Designing a minibinder against Csm2

A tyrosine flanked by aliphatic side chains and arginines marks a helical site on Csm2, a bacterial type III-A CRISPR-associated protein. The binder is a 64-residue helical miniprotein. All structures and outcomes here are computed, not measured, so real binding may differ.

Target sequence: MKPLDVPEDYVDAAEQVMKHLGQPDRQNPSRLRFSITTSKIRNILTLVSDIYNVESRRTAETMLPESNAKLQMLRIRILYEAGRDERDVKPFVEKSKLLEYIKGIQMNREKFIQFAHYMEALVAYHRYYGGRD

Starting binder: EESFAELFQEVLEPIKKGKNPNEELLEELQEFFEAYESGGPEAREAIKEAFREFLEFAREDASQ

That tyrosine is Tyr80, and the binder faces it with helices 2 and 3. Every substitution is in the binder, and residues numbered above 64 belong to the target. Each variant is made from and compared with the parent, the best design so far.

1. Do p.Leu25Gln and p.Phe54Leu make the binder bind better? Prediction: no, it binds worse, and the parent stays. In the parent, Leu25 in helix 2 and Phe54 in helix 3 both rest against the target's Ile76 and Tyr80. A polar glutamine and a smaller leucine plausibly weaken this hydrophobic cover, but the variant has no reliable bound structure to check.

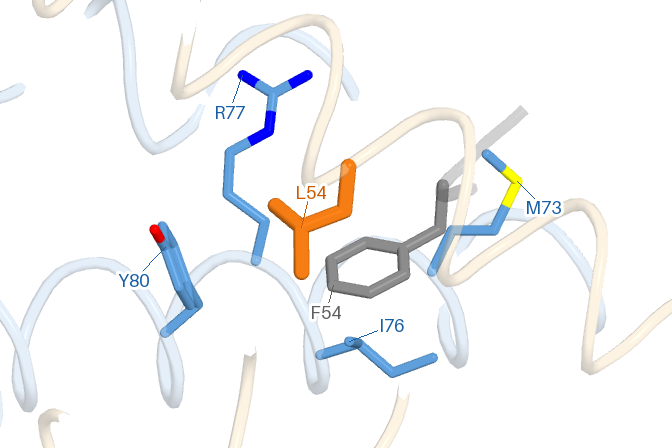
p.Phe54Leu beside Met73, Ile76, Arg77 and Tyr80, with the old side chain gray, the new one orange and target residues blue. These views use one predicted model apiece and draw its polar contacts as dashes; the description keeps to bonds found in a majority of the models.

2. What do p.Phe32Tyr and p.Ala35Leu do to binding? Prediction: they strengthen it, and both are carried forward. In helix 2, Tyr32 gives up phenylalanine's contact with Ile76 but adds a hydrogen bond to the target's Ala69 backbone. Leu35 reaches Gln72, which alanine did not, and Ile47 now meets Ala69. Either substitution could be responsible.

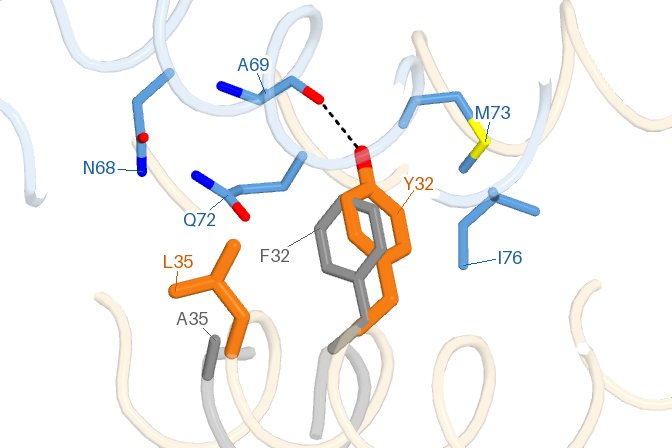
p.Phe32Tyr and p.Ala35Leu near Ala69, Gln72, Met73 and Ile76.

3. Would p.Glu31Val be worth keeping? Prediction: no, binding declines sharply. Glu31 in helix 2 forms salt bridges with the target's Arg75 and Lys103, whereas valine makes no lasting contact. Glu28 also loses its link to Lys103. These basic residues appear to need an acidic partner here.

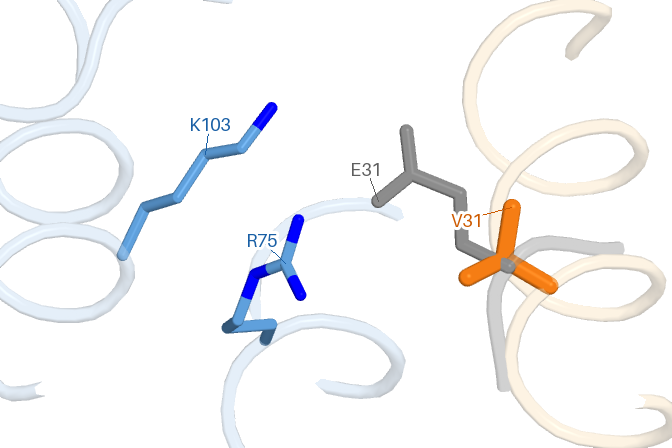
p.Glu31Val opposite Arg75 and Lys103.

4. Does p.Ala46Leu reduce affinity? Prediction: yes, greatly, so it is dropped. Both side chains at this helix 3 position touch the target's Glu66, while neighboring Ile47 loses Ala69. Leucine may be too bulky, but the contacts do not explain so large a fall.

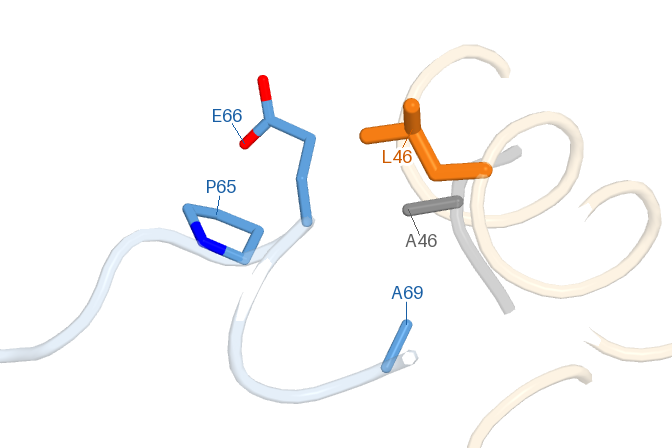
p.Ala46Leu beside Pro65, Glu66 and Ala69.

5. Do p.Pro21Leu, p.Glu28Asp and p.Tyr32Phe improve binding? Prediction: no, it stays about the same, and the parent stands. Loop position 21 has no steady contact either way. The shorter Asp28 keeps the salt bridge to the target's Arg75 but not Lys103, and Phe32 trades the Ala69 hydrogen bond for contact with Ile76. Glu31 loses Lys103 too, while Asn20 gains a hydrogen bond to the Tyr80 backbone, so gains may offset losses.

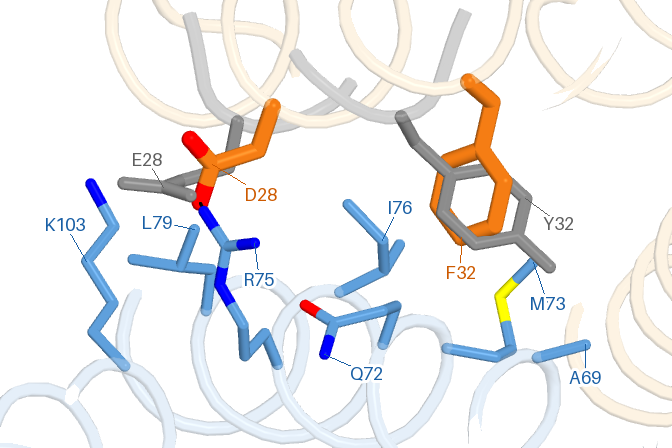
p.Glu28Asp and p.Tyr32Phe with Ala69, Ile76, Arg75 and Lys103.

6. What is the effect of p.Ala50Leu and p.Ala58Val? Prediction: binding strengthens, and this becomes the parent. In helix 3, Ala50 touched only the target's Met73, whereas Leu50 also spans Ala69 and Lys70. Valine, like alanine, sits against Tyr80. Burying more nonpolar surface is a likely reason, though neither substitution is tested alone.

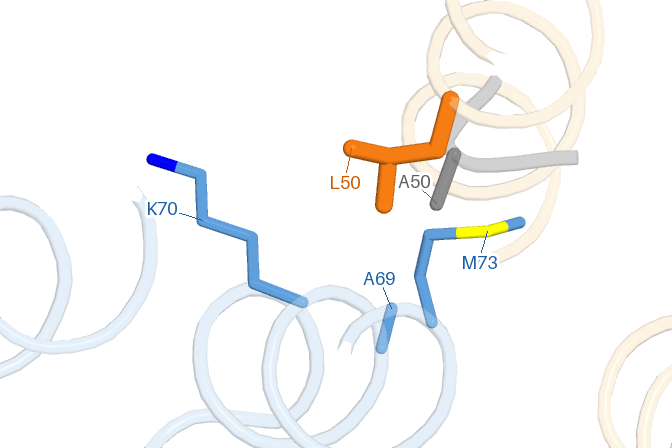
p.Ala50Leu against Ala69, Lys70 and Met73.

7. If p.Asn20Val and p.Leu25Ile were adopted, would binding benefit? Prediction: no, it declines steeply. In the loop, valine cannot reproduce Asn20's hydrogen bond to the target's Arg84 backbone. Ile25 retains Ile76 and Tyr80 and adds Leu79, and the loop gains contacts, but Glu31 loses Arg75 and Tyr32 its Ala69 hydrogen bond. Helix 2 may have shifted at the expense of its polar links.

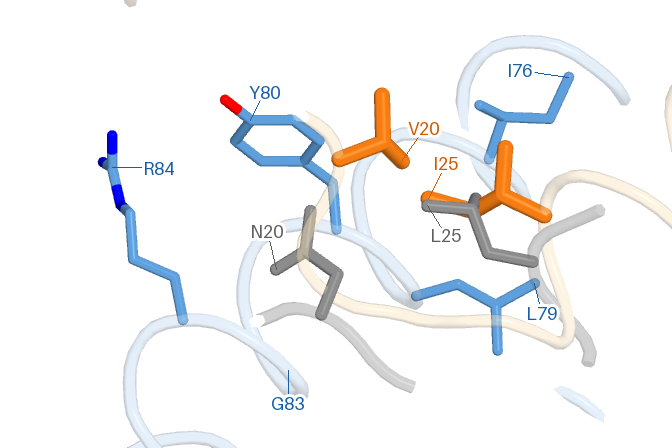
p.Leu25Ile and p.Asn20Val near Ile76, Leu79, Tyr80 and Arg84.

8. Does p.Glu28Ala lower affinity? Prediction: no, it raises it, and the substitution is kept. Glu28 in helix 2 paired with the target's Arg75 and leaned on Leu79; alanine only grazes these and Ile76. Lost contacts do not explain a gain, but alanine favors helices and may spare the cost of shielding a charge from water beside nonpolar residues.

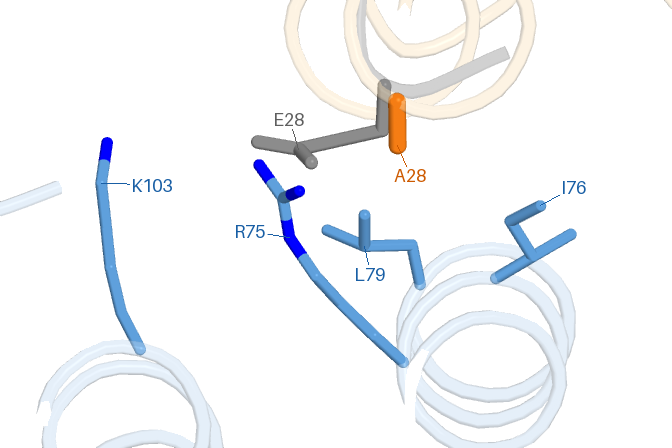
p.Glu28Ala facing Arg75, Ile76, Leu79 and Lys103.

9. Does p.Glu42Lys make the binder bind better? Prediction: no, binding is about the same, so Glu42 remains. Neither side chain at this helix 3 position steadily engages the target, which probably explains why reversing the charge matters little.

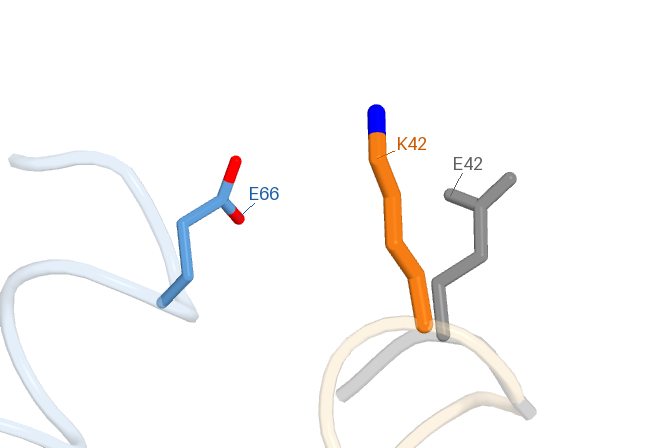
p.Glu42Lys with the target's Glu66.

10. What does p.Leu29Pro do to binding? Prediction: it weakens it severely and is discarded. Leu29 lies against the target's Ile76, and the variant yields no trustworthy bound arrangement. Proline lacks the backbone NH that a helix needs, so it probably distorts helix 2 as well as removing leucine's contact.

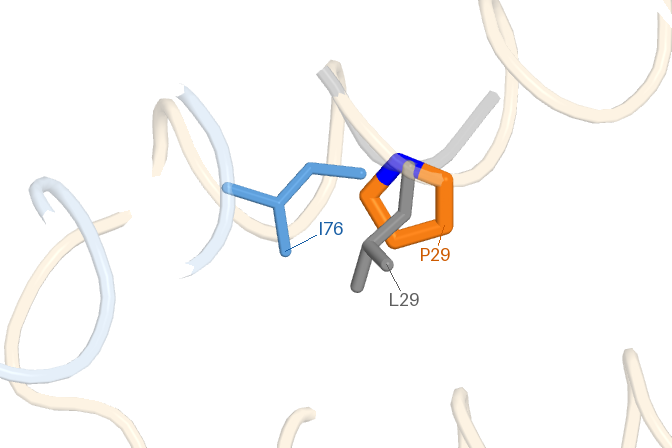
p.Leu29Pro near Ile76, with the variant superposed on the parent's pose.

11. Is p.Phe33Arg worth adopting? Prediction: not especially, as binding barely changes, and the parent is retained. Although it adjoins Tyr32 in helix 2, position 33 makes no regular target contact with either residue, so even this drastic change in chemistry seems tolerated.

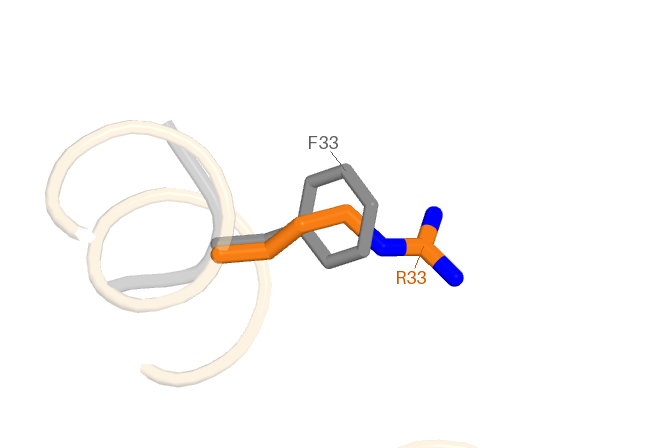
p.Phe33Arg, with no target residue close enough to draw.

12. Do p.Leu25Phe, p.Tyr32Phe and p.Phe51Tyr reduce affinity? Prediction: yes, by a wide margin, and none is kept. Phe25 meets the same target residues as leucine, Phe32 loses Ala69 and its hydrogen bond, and Tyr51 in helix 3 contacts Met73 more fully. Since variant 5 tolerated Phe32, crowding at 25 or 51 is a possibility, but the contacts do not settle it.

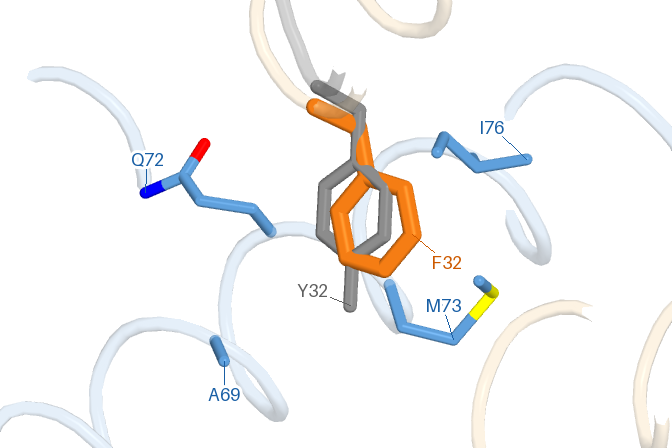
p.Tyr32Phe beside Ala69, Gln72, Met73 and Ile76.

13. Is binding better with p.Tyr32Lys, p.Leu35Asn and p.Phe57Ile? Prediction: no, it is much worse, and the parent stays. Lys32 loses the target's Ala69 and Met73, and Asn35 no longer holds Gln72. In helix 3, Ile57 keeps Arg77 but loses Tyr80 and Glu81. The interface thins at both ends, and the blame cannot be apportioned.

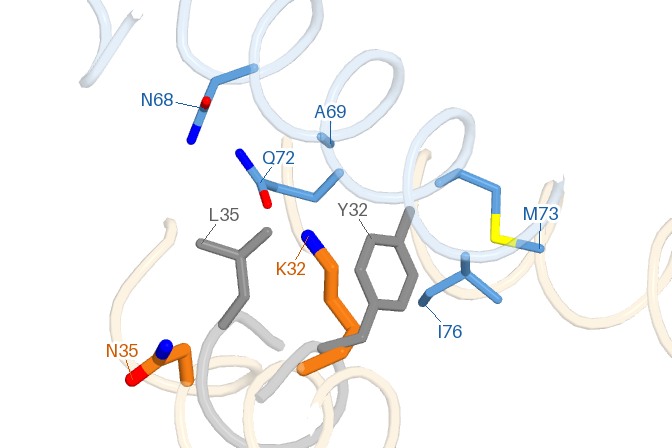
p.Tyr32Lys and p.Leu35Asn near Ala69, Gln72, Met73 and Ile76.

14. How do p.Ile15Val and p.Tyr32Trp affect binding? Prediction: they weaken it greatly and are set aside. Ile15 reaches the target's Tyr80 from helix 1, but the shorter valine falls away. Trp32 keeps the Ala69 hydrogen bond and most of tyrosine's contacts. Less cover on Tyr80, an oversized ring, or both could account for the loss.

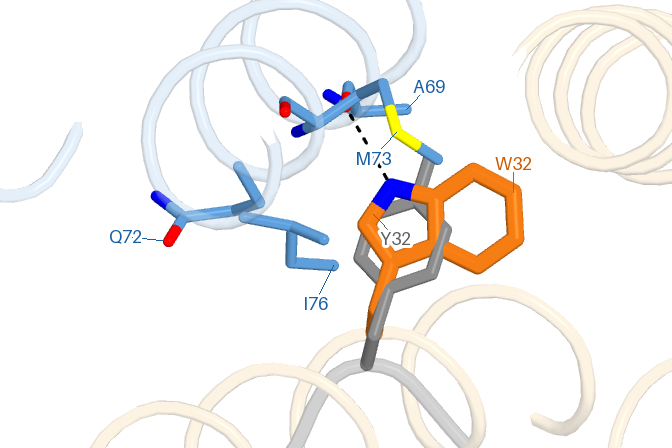
p.Tyr32Trp against Ala69, Gln72, Met73 and Ile76.

15. Would p.Ala28Leu and p.Leu35Val be worth keeping? Prediction: no, binding drops heavily. Leu28 presses on the target's Arg75, Ile76 and Leu79, while Val35 falls short of Gln72. Leu29 loses Ile76, and Tyr32 leaves Met73 and moves its hydrogen bond from Ala69 to Gln72. Bulk at 28 may push helix 2 out of position, though shortening residue 35 could also matter.

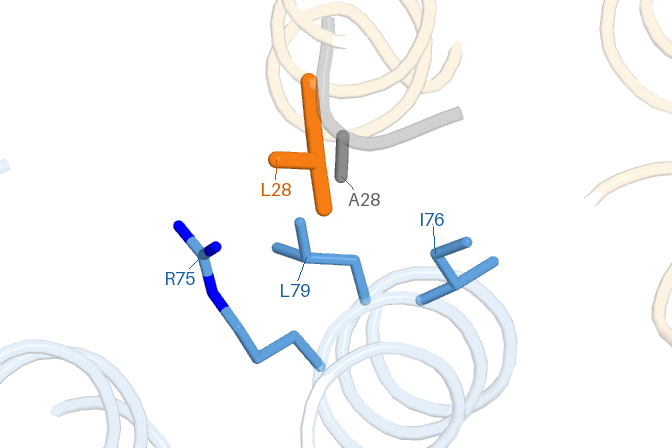
p.Ala28Leu facing Arg75, Ile76 and Leu79.

16. Do p.Asn20Gln, p.Asn22Ser and p.Phe57Gln reduce affinity? Prediction: no, they raise it, and all are kept. In the loop, position 20 loses a glancing contact with the target's Glu86, and Ser22 now brushes Leu79. Gln57 gives up phenylalanine's contact with Arg77, stays against Tyr80 and hydrogen bonds to Glu81. Glu53 forms a salt bridge with Arg77, although Asp61 now lies near the like-charged Glu81. A polar residue may suit this charged edge, but Gln57 is not tested alone.

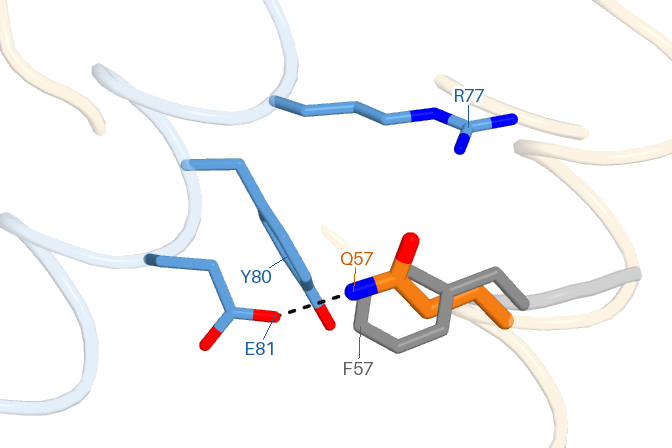
p.Phe57Gln beside Arg77, Tyr80 and Glu81.

Variant 16 is the best design overall, with a confidently modelled interface and much stronger predicted binding than the start.

Final binder: EESFAELFQEVLEPIKKGKQPSEELLEALQEYFELYESGGPEAREAIKELFREFLEQVREDASQ

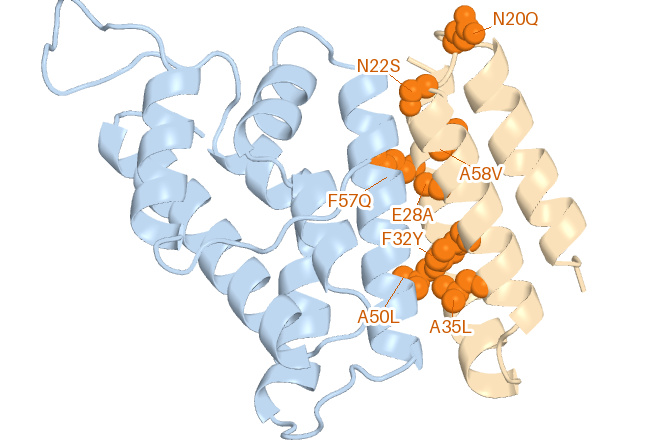
The final complex, with the target pale blue, the binder pale orange and side chains that differ from the start as orange spheres.

The predictions favor a binder that covers the target's Met73, Ile76, Leu79 and Tyr80 with well-fitted hydrophobic side chains: Leu25, Leu29 and Phe54 centrally, with Ile15, Leu50 and Val58 around them. Tyr32 and Leu35 extend this cover to Ala69 and Gln72, with tyrosine adding a backbone hydrogen bond. At the rim, they favor an acid at 31 for Arg75 and a small alanine at 28. The best design also pairs Glu53 with Arg77, Gln57 with Glu81 and Asp61 with Arg84, while positions 33 and 42 tolerate the changes tried.

The predictions disfavor losing the acid at 31, leucine at 46 and proline at 29. With less certainty, because the substitutions come in groups, they also argue against replacing Leu25, shortening residues 15, 35 or 54, and placing leucine at 28 or lysine or tryptophan at 32.